# Fitting an antibody Fv to a DUF6950 domain-containing protein

This site on a DUF6950 domain-containing protein poses a mixed chemical problem. Nonpolar side chains lie among acids, lysines and exposed backbone, so a binder must cover greasy surface while compensating any polar group that it takes away from water.

Target sequence: MTLSEFVALPHRFRWGGQGGDDCLMFCATWVAEVTGIDPVAEYRGTYRTEEEAAAIIASAGGIVPLVDRMAARAGFQRTDDPQDGDIGVVVAPVGVAGDLKEIGAIRFGPIWLALGPAGVVGKKAEFVAAWRLTV

Starting Fv sequence: VH: QVELVQSGAEVKKPGESLKISCKGSGYTDDSLFLGWVRQAPGKGLEWMGIINLVRGEARYSPSFQGQVTISADKSISTAYLQWSSLKASDTAMYYCATRNIKEQSLDYWGQGTLVTVSS VL: DIALTQPASVSGSPGQSITISCTGTSSDVEDFDLVSWYQQHPGKAPKLMIYDDSKRPSGVSNRFSGSKSGNTASLTISGLQAEDEADYYCSSSTEDISGVVFGGGTKLTVL

This is the structural model for those sequences.
């Protein structure tokens, strides 16, 4: 499946990634599509709220360390030059107050794609870290 | 080459229903979305909404939510714009265009369908 | 939602350069990005001239250039020709990548 076809799928937002995805699970679903490996299989369906997701991220030491482990399981390696299909952690405004937070995203041309409650959101954003599948 | 061919001009009375079409050919793997744009006489372009041509799911601009129905028939590569009860204010040119999500652009346009609603 | 403001009209003489502005306004977001520009001749469908702020589709003259600085995007037409007389619209996405916003349009007159 191409990245464009993946973006066109009916992505539903659900914390915990059961019957849908959240922002991190959106990246993991793409990784699974490309590699056949669900790098977060142990987490999928184990939480249902933003607060529970935040607890998992905190116990991992933050979103970047969590994504490092996810990426390593699937053969993705750090890159400083994001390209189409790379996964990343980006800084974006979230919530009612618009607080800047680190979120999972997928590189798509000049933008980063993230899944939120309103659907697939795409913006230019500053990335904190990015990962590419190595052959 | 992506080409979009729209149905012919329509002259209608208020209260009548209407369904206009946009038939596509030459689609690529990136030709997965199609949008509708209104242009009232002498006015600018207005975004109406988009349809996912693969799944048939439509999304509407707030101004047009509940005012029109956007649909598609994938078997004949055709999208539709439909009114259940036309108003004189629906008099406009209506364009379909492919939405390139990666570039966030409207890259291929139909020729337009003029809809005239008058007593 | 972002609103896009364009001047109602601009004019220029053949051979000159002109610039059409597009100013984005948003209460909390400064990501007025991925601007596209459309040319529309009377009675014709719009044509994509610029995307991703400054990129030209294949077949568009290099006399058309796009740029962006802060919340203002610009379309510049160099070596102005009579056939450039048209309406020009800028466009950006809503927060959801499936949504589109247009500017009000600018009528270019070539004198």
């Amino acid at each position: 499946m191409t990245l464009s076809e993946f973006v066109a799928l009916p992505h539903r937002f659900r914390w915990g990634g059961q019957g849908g995805d959240d922002c991190l699970m959106f990246c993991a679903t793409w990784v699974a599509e490309v590699t056949g490996i669900d790098p977060v299989a142990e987490y999928r369906g184990t939480y249902r709220t933003e607060e529970e997701a935040a607890a998992i991220i905190a116990s991992a030491g933050g979103i970047v360390p969590l994504v490092d482990r996810m990426a390593a399981r699937a053969g993705f390696q750090r890159t400083d030059d994001p390209q189409d299909g790379d996964i990343g952690v980006v800084v974006a405004p979230v919530g009612v107050a618009g607080d800047l937070k680190e979120i999972g995203a997928i590189r798509f041309g000049p933008i980063w794609l993230a899944l939120g409650p309103a659907g697939v959101v795409g913006k230019k954003a500053e990335f904190v870290a990015a990962w590419r599948l190595t052959v | 080459q992506v080409e979009l061919v729209q149905s012919g001009a329509e002259v209608k009375k208020p209260g009548e229903s209407l369904k206009i079409s946009c038939k596509g050919s030459g689609y690529t793997d990136d030709s997965l979305f199609l949008g509708w744009v209104r242009q009232a006489p002498g006015k600018g372009l207005e975004w109406m909404g988009i349809i996912n041509l693969v799944r048939g799911e439509a999304r509407y601009s707030p101004s047009f939510q509940g005012q029109v129905t956007i649909s598609a028939d994938k078997s004949i590569s055709t999208a539709y714009l439909q009114w259940s009860s036309l108003k004189a204010s629906d008099t406009a040119m209506y364009y379909c265009a492919t939405r390139n999500i990666k570039e966030q652009s409207l890259d291929y346009w139909g020729q337009g369908t003029l809809v005239t609603v008058s007593s | 939602d972002i609103a896009l403001t364009q001047p109602a009209s601009v004019s220029g003489s053949p051979g000159q350069s002109i610039t059409i502005s597009c100013t984005g306004t948003s209460s909390d977001v400064e990501d007025f990005d991925l601007v596209s520009w459309y040319q529309q001749h009377p009675g014709k469908a719009p044509k994509l001239m610029i995307y991703d702020d400054s990129k030209r589709p294949s077949g568009v003259s290099n006399r058309f250039s796009g740029s962006k600085s802060g919340n203002t995007a610009s379309l510049t037409i160099s070596g102005l020709q009579a056939e450039d007389e048209a309406d020009y619209y800028c466009s950006s996405s809503t927060e959801d990548i499936s949504g589109v916003v247009f500017g009000g349009g600018t009528k270019l007159t070539v004198l």

All structures and binding effects here are computed, not measured. Numbering runs sequentially along each chain and follows no antibody scheme. Each candidate is compared with the parent sequence, meaning the best design so far.

## CDR-H1 and the light-chain loops

The first candidate swaps D to K at heavy-chain position 30 (CDR-H1) and D to K at light-chain position 96 (CDR-L3), and it ranks far lower. In the parent sequence, heavy-chain D30 hydrogen-bonds to target S4, while light-chain D96 grazes target A118 and V120. Adding positive charge may be unfavorable at a lysine-bearing site, but the model cannot place this candidate reliably, and neither swap is isolated.

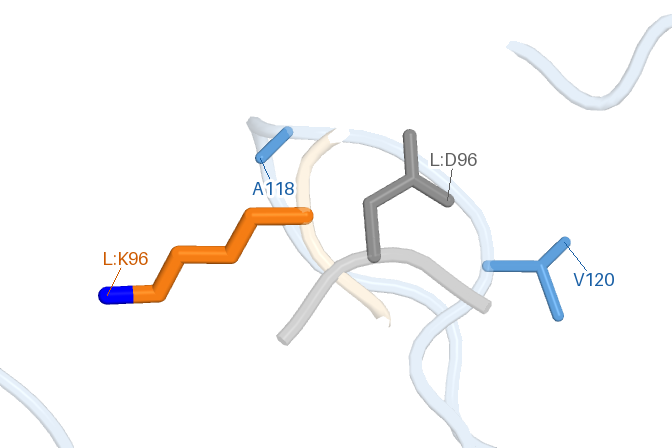
D to K at light-chain position 96 is shown near target A118 and V120, with the old side chain gray, the new one orange and target residues blue. Dashes in these pictures mark polar contacts in a single prediction; the text goes by what most predictions agree on, which may be fewer bonds.

Swapping D to I at light-chain position 52 (CDR-L2) comes out ahead in the prediction. The aspartate rests against target P110 and forms a salt bridge with K124. Isoleucine gives up that bridge and lies against both P110 and I111, suggesting that nonpolar packing can repay the loss, although neighboring contacts also shift. This candidate becomes the parent sequence.

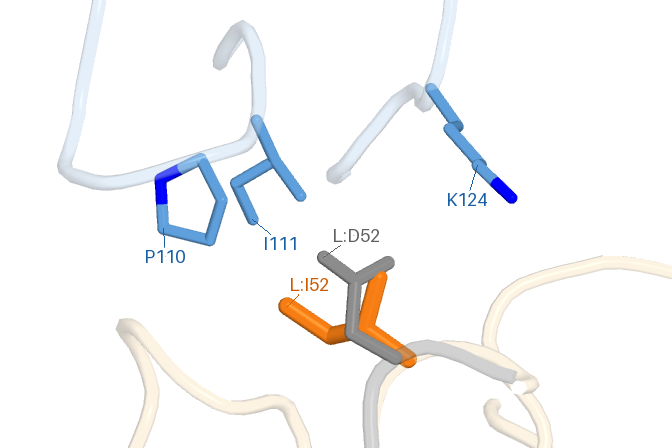
D to I at light-chain position 52 is shown with target P110, I111 and K124.

The next candidate combines R to V at heavy-chain position 59 (CDR-H2), E to Q at light-chain position 30 (CDR-L1) and D to W at light-chain position 53 (CDR-L2). It is a far poorer predicted binder. Heavy-chain R59 has no lasting target contact, but light-chain E30 and D53 form salt bridges with target K123 and K124, respectively. Removing both acids is a plausible cause, though there is no trustworthy new pose to check.

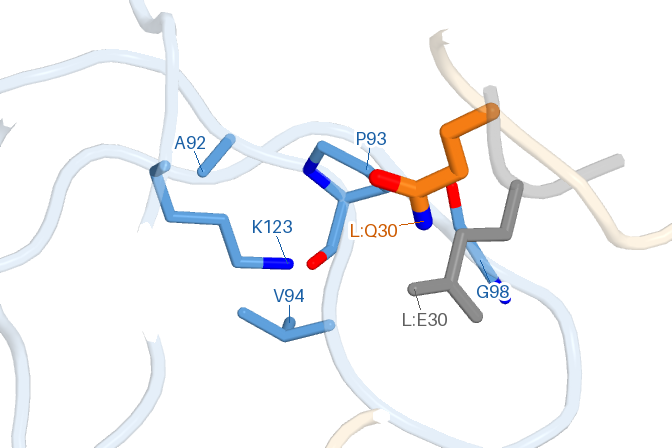
E to Q at light-chain position 30 is shown near target P93, V94 and K123.

With I to W at light-chain position 52, the ranking hardly moves. Tryptophan keeps the contact with target P110 but loses I111, so the larger ring appears to offer no net gain. Isoleucine stays.

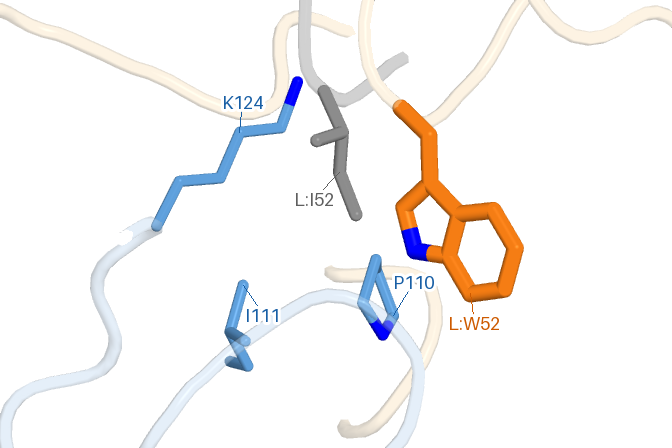
I to W at light-chain position 52 is shown beside target P110, I111 and K124.

## CDR-H2 and the target's N-terminal helix

Changing N to R at heavy-chain position 52 ranks far lower. The asparagine hydrogen-bonds to the backbone of target A8, an interaction that depends on distance and direction. A long, charged arginine probably cannot fit the same space, though its pose is too uncertain to confirm this.

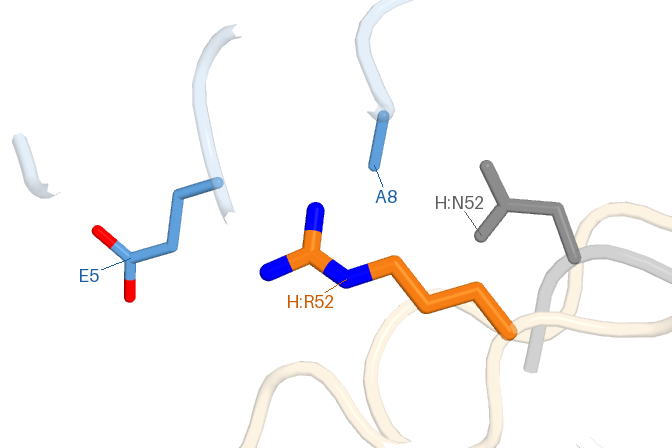
N to R at heavy-chain position 52 is shown with target E5 and A8.

An R to M swap at heavy-chain position 55 comes out about level in the prediction and is not kept. Arginine lies against target L9 and P10, whereas methionine touches only P10. The positive charge therefore seems dispensable beside this nonpolar patch.

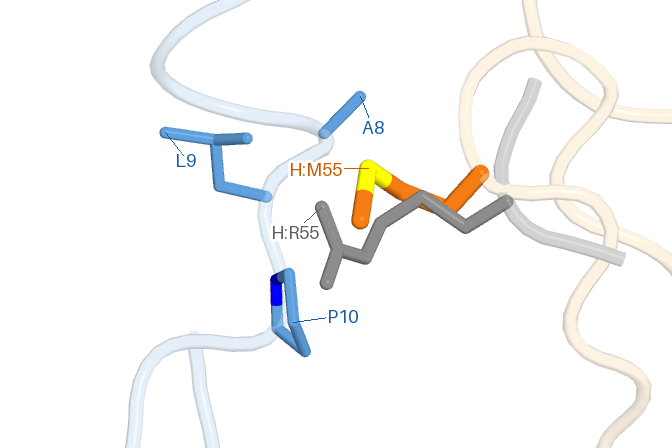
R to M at heavy-chain position 55 is shown with target A8, L9 and P10.

## The CDR3 loops and CDR-H1

Pairing E to Y at heavy-chain position 103 (CDR-H3) with T to A at light-chain position 94 (CDR-L3) gives a better predicted binder. The glutamate has no stable partner on the target, while tyrosine settles against target P110, and aromatic faces generally suit proline rings. Light-chain position 94 makes no persistent contact before or after, though nearby light-chain D96 gains one with target G119. Tyrosine is the likelier contributor, but an indirect effect of alanine remains possible. Both swaps enter the parent sequence.

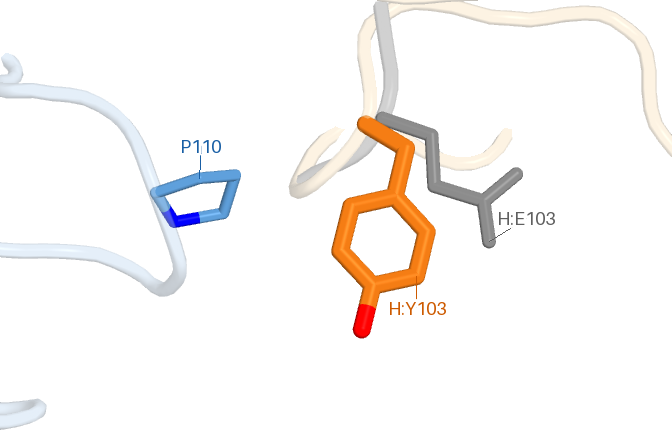
E to Y at heavy-chain position 103 is shown beside target P110.

The candidate with D to P at heavy-chain position 30 falls behind in the prediction. Proline cannot replace the aspartate's hydrogen bond to target S4, and heavy-chain R55 also loses touch with target L9. The missing bond, proline's restricted backbone or both may be responsible.

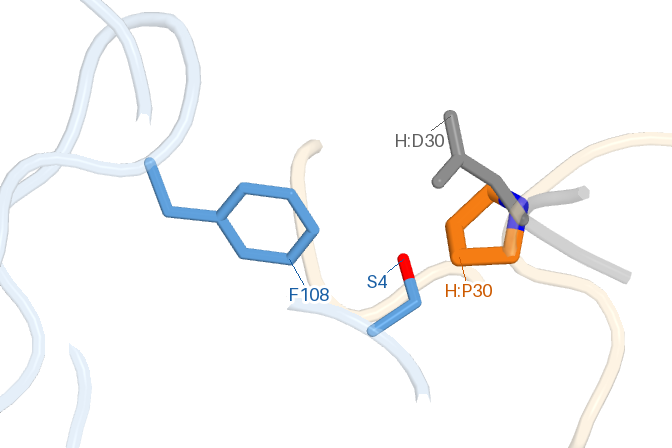
D to P at heavy-chain position 30 is shown with target S4 and F108.

Together, L to N at heavy-chain position 32 (CDR-H1) and E to K at light-chain position 95 (CDR-L3) rank lower. Leucine sits against target S4 and E5, which the more polar asparagine only brushes. The lysine meets target A118 more fully than glutamate does, but light-chain D96 loses target G119. Looser packing on the helix is a reasonable explanation, although the swaps cannot be separated.

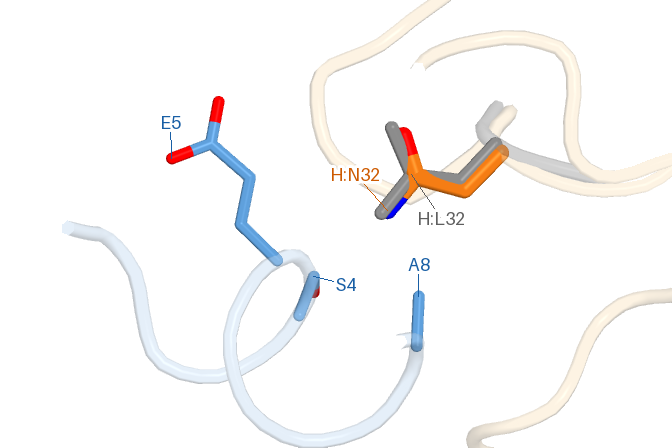
L to N at heavy-chain position 32 is shown with target S4, E5 and A8.

## CDR-H2, CDR-H3 and the target's charged residues

Another candidate carries R to F at heavy-chain position 55, E to G at light-chain position 30 and I to D at light-chain position 52. It ranks higher and becomes the parent sequence. Phenylalanine covers target A8 and L9, where arginine by now touches only L9, and heavy-chain N52, E57 and K102 gain packing on target A8, P10 and P110, respectively. Glycine gives up the glutamate's current contact with target P93, while the restored aspartate trades target P110 for the K124 salt bridge.

An aromatic ring plausibly suits the nonpolar end of the helix, but no swap can take sole credit. In particular, isoleucine outranks aspartate when light-chain position 52 is tested alone, so the reversal may depend on its new surroundings or simply be carried by the other swaps.

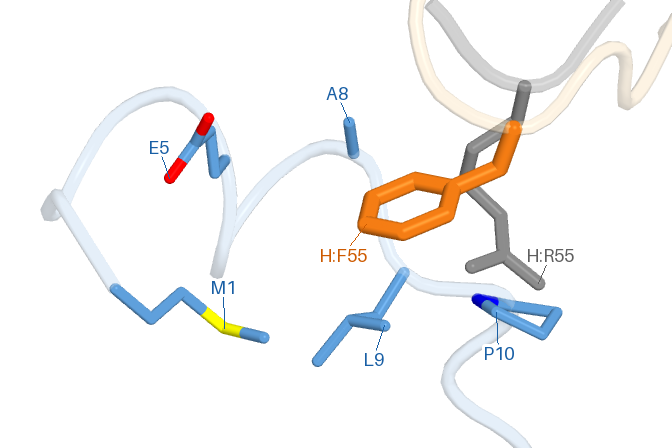
R to F at heavy-chain position 55 is shown near target A8, L9 and P10.

Combining the heavy-chain swaps F to R at position 55, E to R at position 57 and K to H at position 102 makes a much poorer predicted binder. Heavy-chain R55 leaves target A8 and L9 and only skims M1 and E5, while heavy-chain R57 retains target P10. Histidine stays against target F108 and G109 but loses P110 and the lysine's salt bridge to D84. Heavy-chain N52 also loses its bond to the target backbone, so the damage may be spread over both loops.

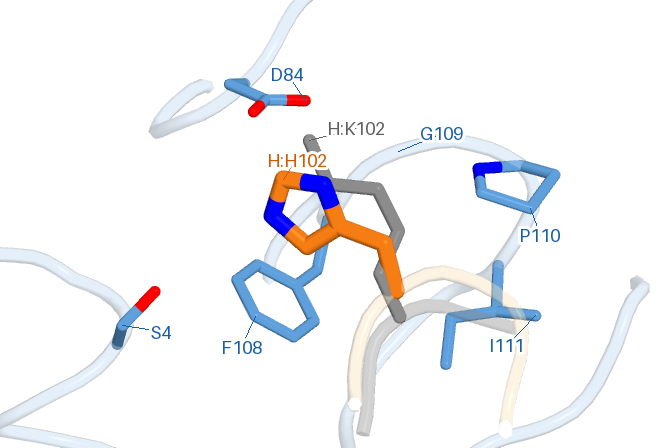
K to H at heavy-chain position 102 is shown with target D84, F108, G109 and P110.

Swapping Y to E at heavy-chain position 103 along with Q to Y at heavy-chain position 104 comes out behind in the prediction. The new tyrosine preserves glutamine's hydrogen bond to the backbone of target G122 and adds packing on I111 and G122. However, heavy-chain positions 102 and 103 both lose target P110. This supports, without proving, the value of a ring at heavy-chain position 103.

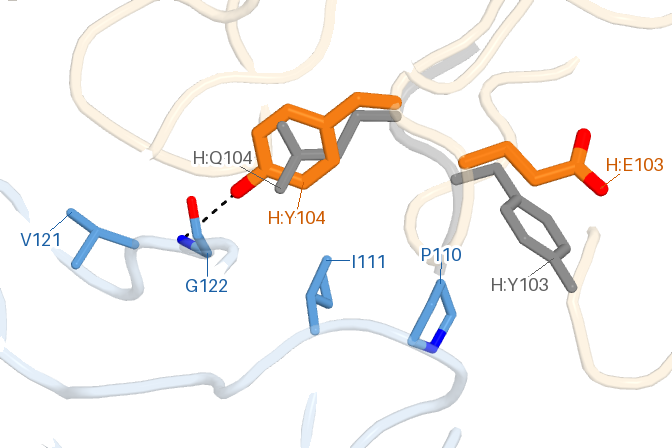
Y to E at heavy-chain position 103 and Q to Y at position 104 are shown with target P110, I111, V121 and G122.

## CDR-L3 and CDR-L1 along the target strand

A D to A swap at light-chain position 96 leaves the prediction essentially unchanged, and the parent sequence stands. Aspartate touches target G119, and alanine touches A118 instead. The acid makes no salt bridge here, which may explain why it is replaceable.

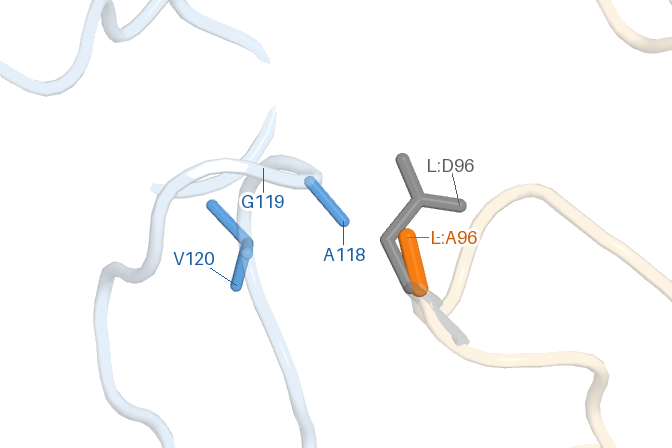
D to A at light-chain position 96 is shown with target A118, G119 and V120.

With L to W at light-chain position 34, the candidate ranks far lower. Leucine fits against target I111 and K124. Tryptophan keeps these and reaches target G122 and K123, while light-chain F32 loses its contact with K123. The contacts alone do not explain so large a drop, though crowding by the bulky ring might.

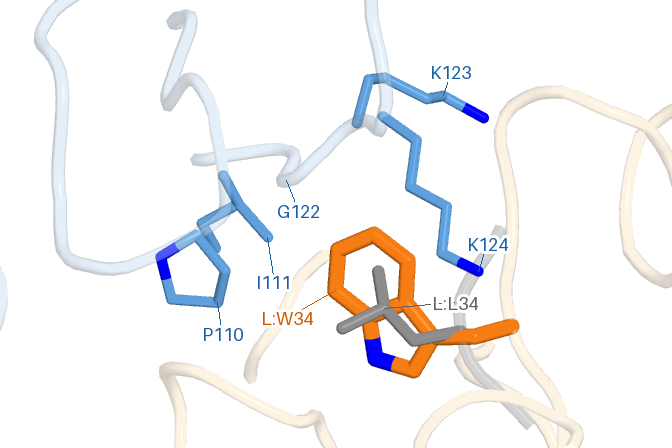
L to W at light-chain position 34 is shown with target I111, G122, K123 and K124.

## The whole interface

The best design carries R to F at heavy-chain position 55, E to Y at heavy-chain position 103, E to G at light-chain position 30 and T to A at light-chain position 94. It is a far better predicted binder than the starting Fv, and its interface is modelled with confidence.

Final sequence: VH: QVELVQSGAEVKKPGESLKISCKGSGYTDDSLFLGWVRQAPGKGLEWMGIINLVFGEARYSPSFQGQVTISADKSISTAYLQWSSLKASDTAMYYCATRNIKYQSLDYWGQGTLVTVSS VL: DIALTQPASVSGSPGQSITISCTGTSSDVGDFDLVSWYQQHPGKAPKLMIYDDSKRPSGVSNRFSGSKSGNTASLTISGLQAEDEADYYCSSSAEDISGVVFGGGTKLTVL

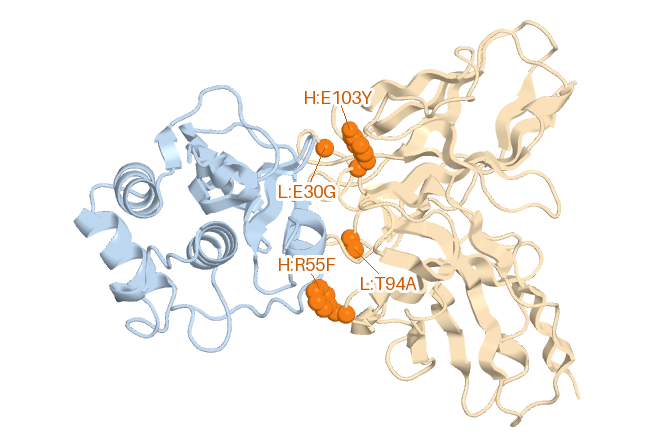
The final complex is shown with the target pale blue, the binder pale orange and side chains that differ from the start as orange spheres.

Along the target's helix, the predictions favor nonpolar heavy-chain L32 and F55, with compact, polar heavy-chain N52 bonding to the backbone of target A8. In CDR-H3, they favor designs with a lysine at position 102 that reaches target D84 and an aromatic ring at position 103 against target P110. Several of these preferences rest on combined swaps.

On the light-chain side, the preferred design keeps medium-sized L34 against target I111 and meets target K123 and K124 with the acids D33, D52 and D53, although position 52 also accepts nonpolar side chains. The predictions argue against stripping several acids from around those lysines, and against proline at heavy-chain position 30, arginine at heavy-chain position 52 and tryptophan at light-chain position 34.